# Side-chain swaps in a nanobody against an Arm DNA-binding domain-containing protein

The target is an Arm DNA-binding domain-containing protein from Pseudomonadota.

Target sequence: MAVLTDTKARHIKPDDKPLPHGGITGLTLHPSSVKGRGKWVFRYVSPVTQKRRNAGLGTYPEVSIAEAARTARIMCKMASESIAVWHSNRS

Starting nanobody, numbered sequentially like the target: DVQLVESGGGVVQPGGSLRLSCVASGYDGILPLMGWYRQAPGKEREKVAHIDFFGRTEYADSAKGRFTISRDESKNTVYLQMNSLRPEDTAAYYCRAESLALRRSYWGQGTLVTVSS

Co-folded model of the target and the binder:
């Protein structure tokens, strides 16, 4: 599946189906009530509860496709960790 | 722009309790890591606690058993419930959040906690 482009994302309409990112499993752009705007939704399995959950990652275009993908990748990495940590290399 | 605003600080007697709140505004998205630091007069700022997006927590040794961090899953809001307060807990308490996607940390201006008889 091809990765979602800005060309496709900026033409999202309120009655469109959600647009999958295509490169990040569980990441989708949901239409809003305003043409050209959407809400990023990331579906994941919580490492704490083992239940499927949805996270809102912000609104397109304020949160770009790249930003949403980066956040989703980071969340996936955090979910595989055995304990919660600051990313101490940045302190 | 992103702003963190702390509240809930004040003056309390030893053994008392306070609940700090931190609300993030100006950020359209989830902040994966949120937490609390404190700085007593003449000392270095130190970590108190943090919570990740999944609700997993870590505490400084000085806070374990007495402080509880929590967050509102639907908002970028984090809380610190402080129980059994001691005079050495007197400090300015600062909220910290990280936008890992933007590789940025954000800090609040702090809320003062004073524990004295």
């Amino acid at each position: 599946m091809a990765v979602l482009t800005d060309t496709k994302a900026r033409h999202i309409k309120p009655d469109d189906k959600p647009l999958p990112h295509g490169g990040i499993t569980g990441l989708t752009l949901h239409p809003s009530s305003v043409k050209g705007r959407g809400k990023w939704v990331f579906r994941y399995v919580s490492p704490v509860t083992q239940k499927r959950r949805n996270a809102g990652l912000g609104t397109y275009p304020e949160v770009s496709i790249a930003e949403a993908a980066r956040t989703a990748r980071i969340m996936c990495k955090m979910a595989s960790e055995s304990i919660a940590v600051w990313h101490s290399n940045r302190s | 722009d992103v702003q963190l605003v702390e509240s809930g600080g004040g003056v309390v007697q030893p053994g008392g309790s306070l609940r700090l709140s931190c609300v993030a505004s100006g950020y359209d998205g989830i902040l994966p890591l949120m937490g609390w630091y404190r700085q007593a007069p003449g000392k270095e700022r130190e970590k108190v606690a943090h919570i990740d997006f999944f609700g997993r927590t870590e505490y400084a040794d000085s806070a374990k058993g007495r402080f509880t961090i929590s967050r509102d899953e639907s908002k970028n809001t984090v809380y610190l419930q402080m129980n059994s307060l001691r005079p050495e807990d007197t400090a300015a308490y600062y909220c910290r959040a990280e936008s890992l996607a933007l590789r940025r940390s954000y800090w609040g201006q702090g809320t003062l906690v004073t524990v004295s008889s």

All structures and binding outcomes here are computed, and none has been checked by experiment.

## Candidate 1

The binder receives F53D/R56N/L102N. F53 rests against target Y44, A55 and M75, while L102 touches target E67. R56 contacts target V48 and A84 and hydrogen-bonds to the backbone of M78 and E81.

The result is a large predicted loss, with no reliable placement of the binder. Small polar residues probably replace neither the ring's nonpolar surface nor arginine's reach.

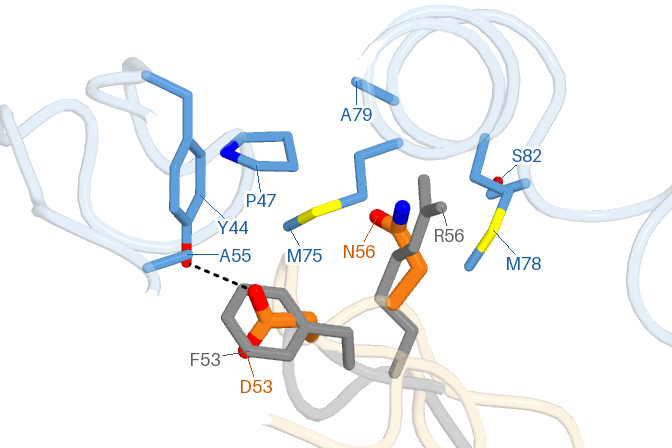
Binder R56N and F53D near target Y44, A55, M75 and M78, with old side chains gray, new ones orange and target residues blue. Here and below, any dashes link polar atoms that lie close in one sampled model; the text counts only contacts that most of the models share.

## Candidate 2

F53H/E98D/L102R alters the starting design where binder F53 meets target Y44, A55 and M75, E98 meets W86, and L102 meets E67.

The modelled interaction gets stronger, making this the running best. In a shifted pose, H53 contacts target M75 and M78, D98 grazes R90, and R102 forms a salt bridge with E67. That charge pairing is a plausible cause, though no swap is tested alone.

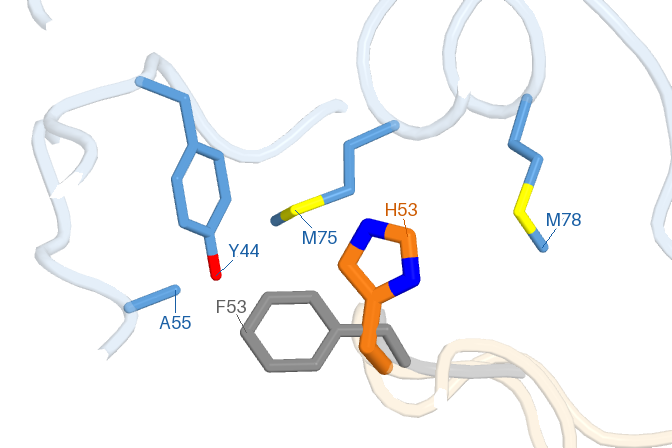
Binder F53H with target Y44, A55, M75 and M78.

## Candidate 3

Next comes L33H/T57R/R102E. Binder L33 lies against target I83, W86 and H87, T57 brushes I83, and R102 pairs with E67.

This candidate is far less likely to bind, by the model, and has no dependable pose. E102 would put a negative charge beside target E67, although the other swaps may also contribute.

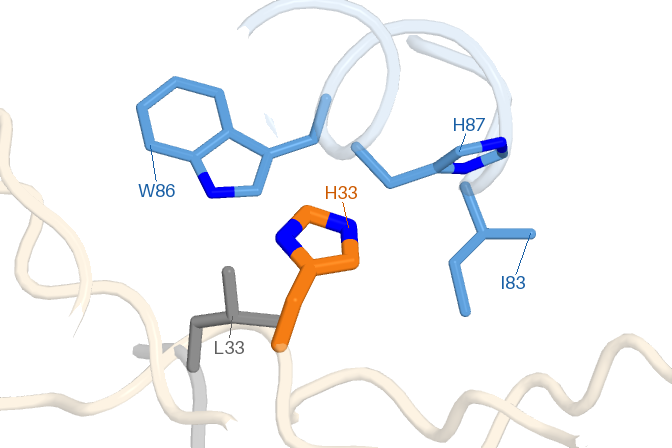
Binder L33H with target I83, W86 and H87.

## Candidate 4

E58Y replaces a CDR2 glutamate that touches and hydrogen-bonds to both target H87 and the backbone of A84.

Predicted affinity is lower. Y58 keeps only contact with A84, suggesting that the bulky ring cannot reproduce the carboxylate's hydrogen bonding. A new bond from binder Y27 to target E67 does not compensate.

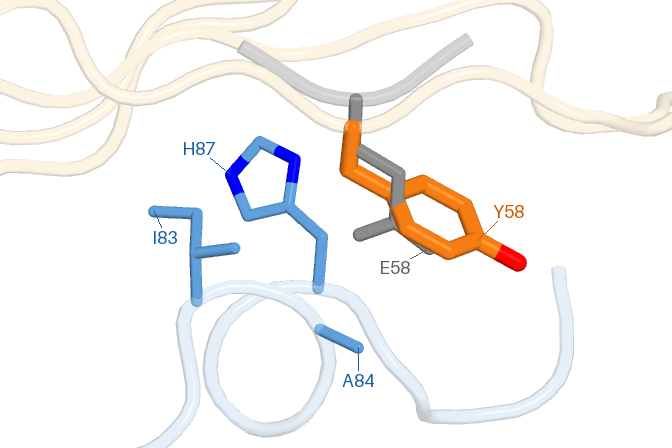
Binder E58Y with target I83, A84 and H87.

## Candidate 5

In R56Y/L100S/R103S, binder R56 starts out touching target V48 and bonded to the M78 and E81 backbone. L100 contacts target I74, M78, W86 and R90, while R103 has no consistent partner.

The candidate ranks far worse, and its pose is uncertain. Giving up both arginine's bonds and leucine's nonpolar bulk probably weakens separate parts of the interface.

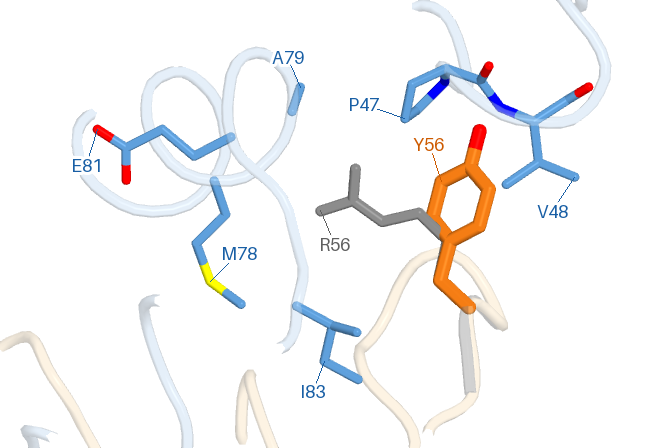
Binder R56Y, overlaid on the earlier design's pose, with target V48, M78 and E81.

## Candidate 6

P32G removes a CDR1 proline that rests on target M78.

The modelled interaction gets weaker. G32 scarcely reaches M78, and binder D28 and I30 lose hydrogen bonds to target T59 and G56, respectively. Glycine may leave the methionine uncovered and loosen the loop.

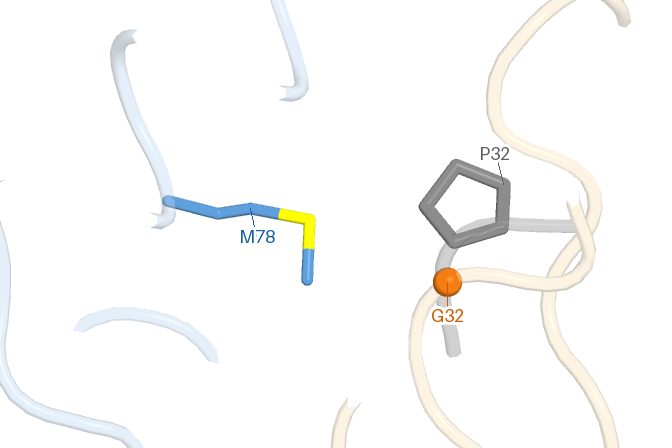
Binder P32G with target M78.

## Candidate 7

The binder swaps are H53M/F54V/R103H. H53 touches target M75 and M78, F54 lies among Y44, P47, M78 and A79, and R103 makes no lasting contact.

A predicted loss follows, with a shift in pose. M53 keeps histidine's partners and H103 remains unengaged, while V54 trades target A79 for M75. Valine may fill this nonpolar site less well than a ring, but its effect is not isolated.

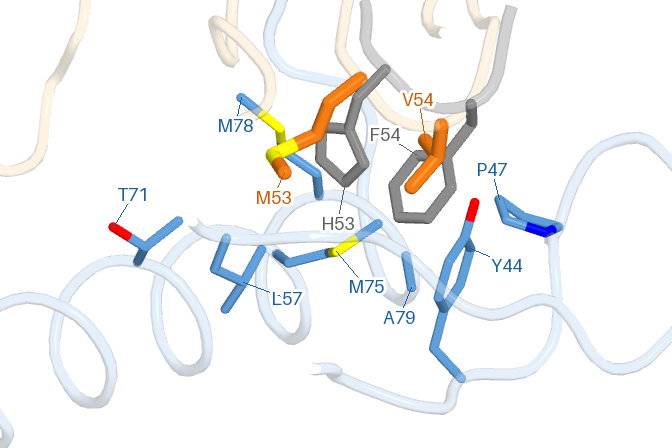
Binder F54V and H53M with target Y44, P47, M75, M78 and A79.

## Candidate 8

D28K reverses the charge of a binder aspartate that touches target G58 and hydrogen-bonds to the side chain and backbone of T59.

The candidate ranks worse. K28 reaches target E62 but gives up the T59 bonds. A short hydrogen-bond acceptor apparently serves better than a long cation, even near a glutamate.

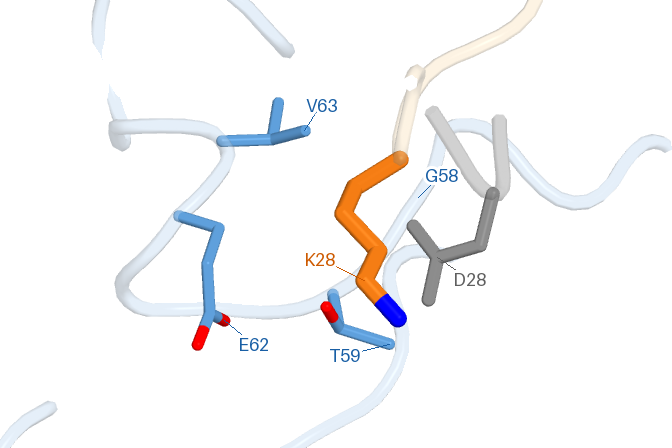
Binder D28K with target G58, T59 and E62.

## Candidate 9

Y27R/R56L/E58Y involves binder Y27, which skims target L57, V63 and E67. It also replaces R56, bonded to the target backbone at M78 and E81, and E58, bonded to A84 and H87.

Predicted affinity is much lower, and no convincing complex emerges. E58Y is already unfavorable alone, and leucine's side chain cannot donate arginine's hydrogen bonds, which may deepen the loss.

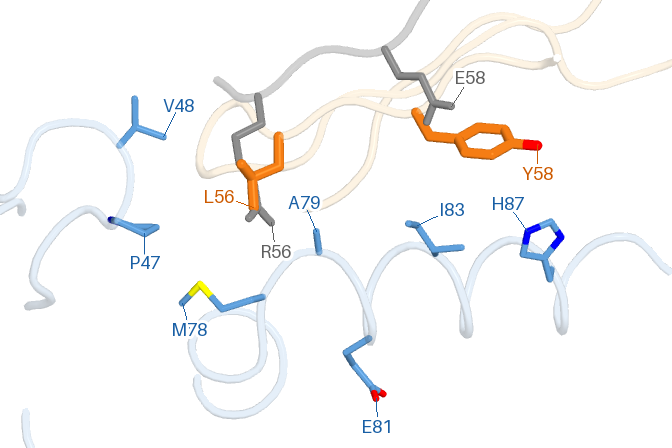
Binder R56L and E58Y with target M78, E81, I83 and H87.

## Candidate 10

G29P/D52N/R56Y changes binder G29, loosely adjacent to target G56, L57 and G58, and D52, which touches I83. R56 again begins bonded to the M78 and E81 backbone.

The modelled interaction gets much weaker, and the pose moves. P29 contacts target G58, N52 bonds to the I83 backbone, and Y56 bonds to S82 while touching P47, V48 and I83. These additions apparently fail to offset the lost bonds from R56, and from binder D28 to target T59.

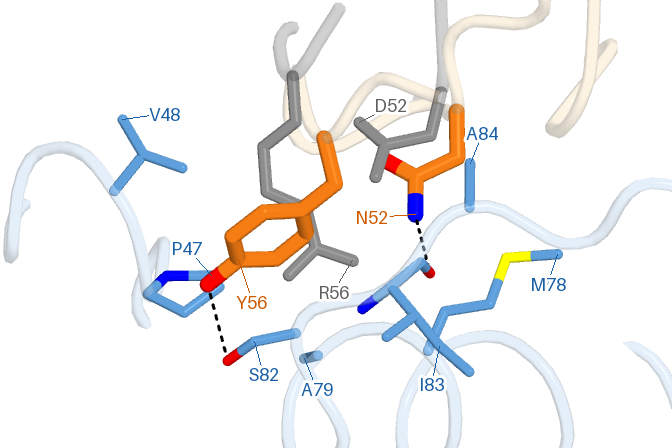
Binder R56Y and D52N with target P47, V48, S82, I83 and A84.

## Candidate 11

F54N substitutes a small amide for the binder ring set among target Y44, P47, M78 and A79.

This swap alone brings a large predicted loss and leaves no trustworthy pose. The site probably needs hydrophobic bulk and offers little to a buried polar group.

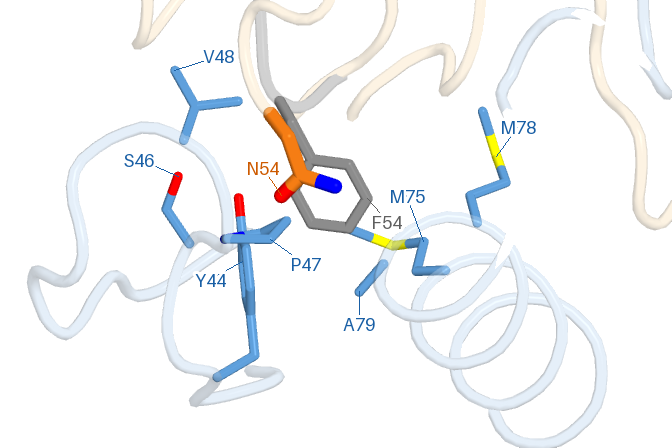
Binder F54N with target Y44, P47, M78 and A79.

## Candidate 12

D98F replaces a CDR3 aspartate with only marginal contact to target R90.

The candidate ranks far worse. F98 is equally peripheral, while binder H53 loses contact with target M78 and R102 fits less closely against E67. These modest changes do not explain the size of the drop.

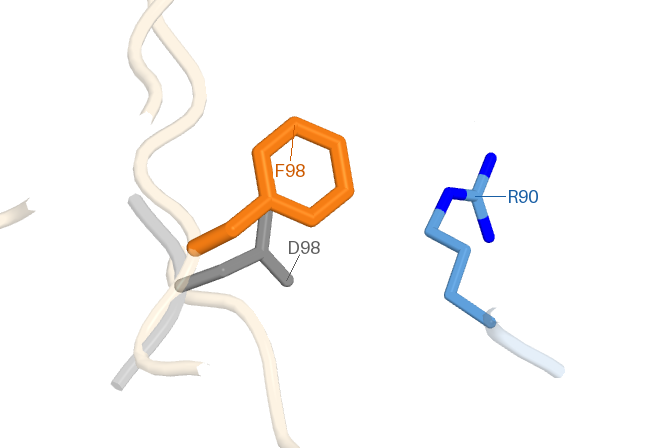
Binder D98F with target R90.

## Candidate 13

The binder takes Y27F/R56Y/T57F. Y27 lightly touches target L57, V63 and E67, and T57 grazes I83. R56 contacts target V48 and bonds to the M78 and E81 backbone.

By the model, binding is far less likely, and the binder's placement is unresolved. Removing R56 is again a plausible cause, although it is always accompanied by other swaps.

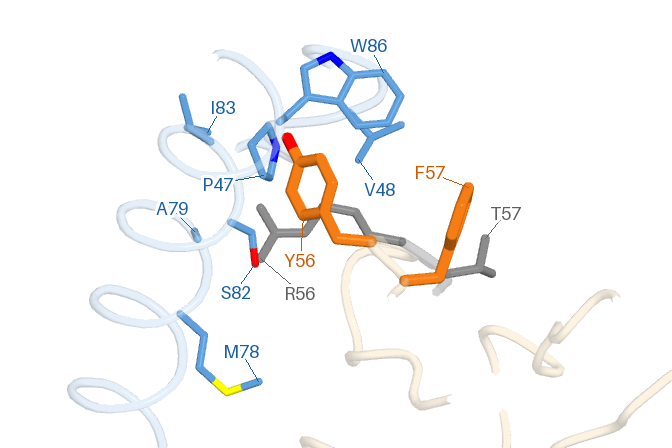
Binder R56Y and T57F with target V48, M78, I83 and W86.

## Candidate 14

L100V shortens the CDR3 leucine that contacts target I74, M78, W86 and R90.

Predicted affinity falls. V100 retains I74 and W86 but loses M78 and R90, suggesting that valine is too short to span this surface.

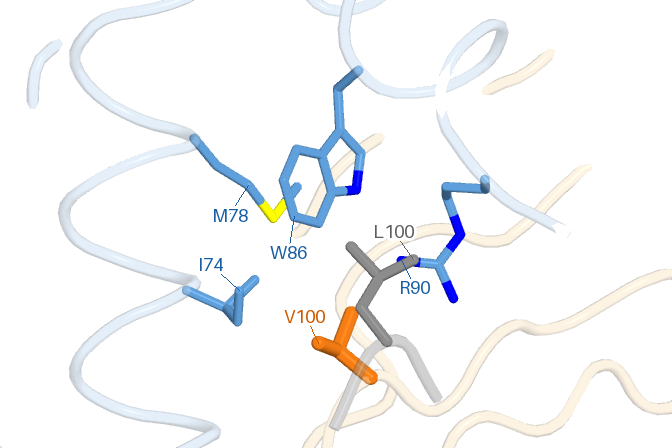
Binder L100V with target I74, M78, W86 and R90.

## Candidate 15

L100I keeps the size of the same leucine, against target I74, M78, W86 and R90, but moves its branch toward the backbone.

This candidate also ranks worse. I100 reaches R90 yet misses M78, and binder E58 loses its bond to target H87. Both β-branched replacements lose M78, so leucine's shape appears to matter.

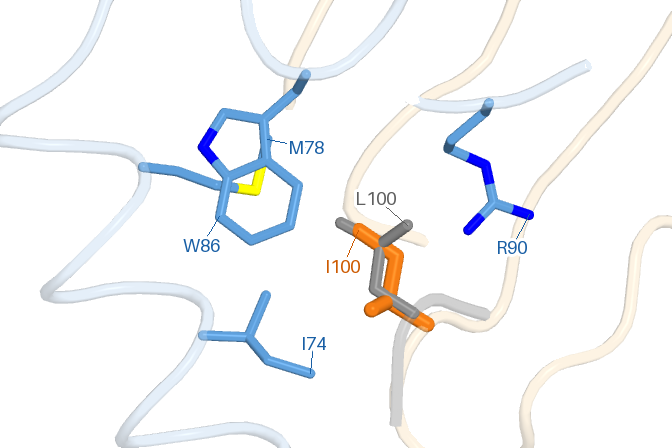
Binder L100I with target I74, M78, W86 and R90.

## Candidate 16

Y27W/G29T/D98R concerns binder residues with only glancing contacts: Y27 with target L57, V63 and E67, G29 with G56, L57 and G58, and D98 with R90.

The outcome is a predicted loss. W27 finds no steady partner, while T29 bonds to the target backbone at L57, and R98 at W86 and R90. Binder D28, however, releases target G58 and T59, which may outweigh the new bonds.

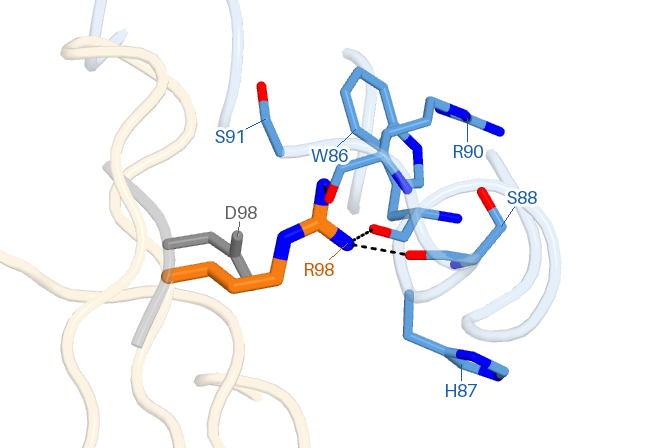
Binder D98R with target W86, H87 and R90.

## Candidate 17

I30L changes a CDR1 isoleucine whose backbone hydrogen-bonds to that of target G56.

Predicted affinity is higher, and this becomes the running best. In place of that bond, L30 nestles against target L57, T71 and M75, and binder F54 also reaches M75. Branching farther from the backbone probably lets leucine fit this largely nonpolar patch.

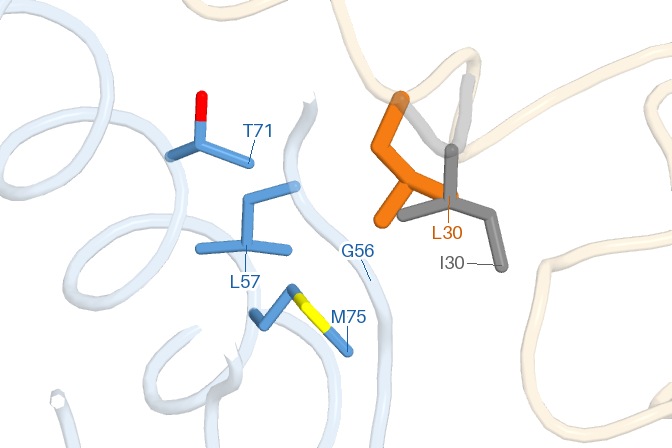
Binder I30L with target G56, L57, T71 and M75.

## Candidate 18

P32F/L33Y/H53F is made on the new running best. Binder P32 touches target M78, L33 touches I83, W86 and H87, and H53 touches A55 and M75.

The swaps give a predicted gain and are carried forward. F32 lies on target M78, Y33 on W86, and the restored F53 regains Y44, although binder E58 loses its bond to H87. Aromatic rings plausibly suit these methionine and aromatic partners, but the credit cannot be divided.

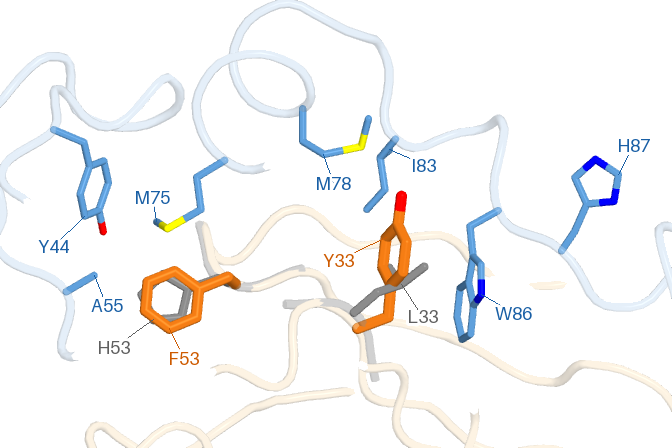
Binder L33Y and H53F with target Y44, A55, M75, I83 and W86.

## Candidate 19

Y33F removes the hydroxyl from the binder tyrosine lying against target W86.

Predicted affinity is about unchanged, so the running best keeps Y33. F33 retains W86 and adds M78, suggesting that the hydroxyl contributes little.

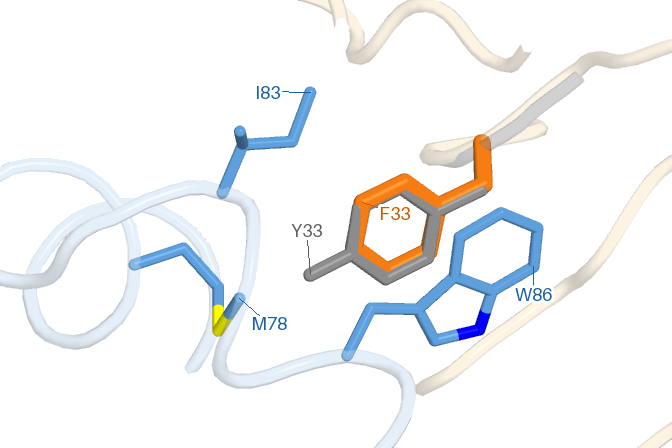
Binder Y33F with target M78, I83 and W86.

## Final design and target preferences

Candidate 18 is the best overall and ranks far better than the start, with a confidently modelled interface. It carries I30L/P32F/L33Y/E98D/L102R, with position 53 back to phenylalanine.

Final sequence: DVQLVESGGGVVQPGGSLRLSCVASGYDGLLFYMGWYRQAPGKEREKVAHIDFFGRTEYADSAKGRFTISRDESKNTVYLQMNSLRPEDTAAYYCRADSLARRRSYWGQGTLVTVSS

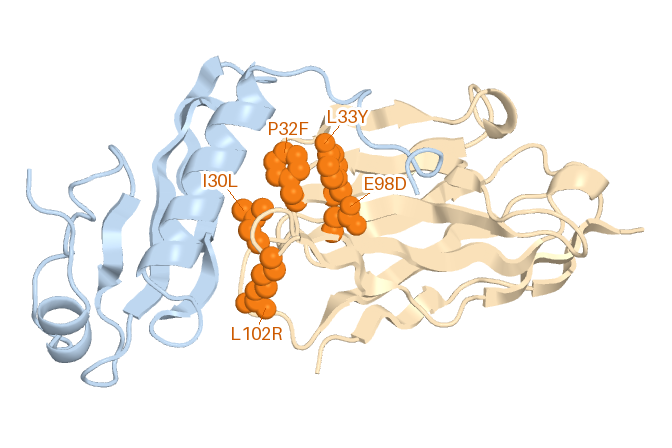
The final complex, with the target pale blue, the binder pale orange and side chains that differ from the start as orange spheres.

The predictions favor hydrophobic coverage of the target helix bearing I74, M75 and M78 and its surroundings. Binder F54 fills the site among target Y44, P47, M75, M78 and A79, and leucine is preferred to isoleucine at binder positions 30 and 100. Rings at 32 and 53 suit target M78 and Y44, respectively, on joint evidence only, while tyrosine or phenylalanine at 33 serves against W86.

Around this core, the model favors binder D28 bonding to target T59, R56 bonding to the M78 and E81 backbone, and R102 pairing with E67, although the arginines are never changed alone. It also prefers E58 beside target A84 and D98, which finally bonds to W86.

The predictions argue against a small polar residue at binder position 54, glycine at 32, lysine at 28, tyrosine at 58 and phenylalanine at 98, and against new contacts made at the expense of the D28 or R56 bonds.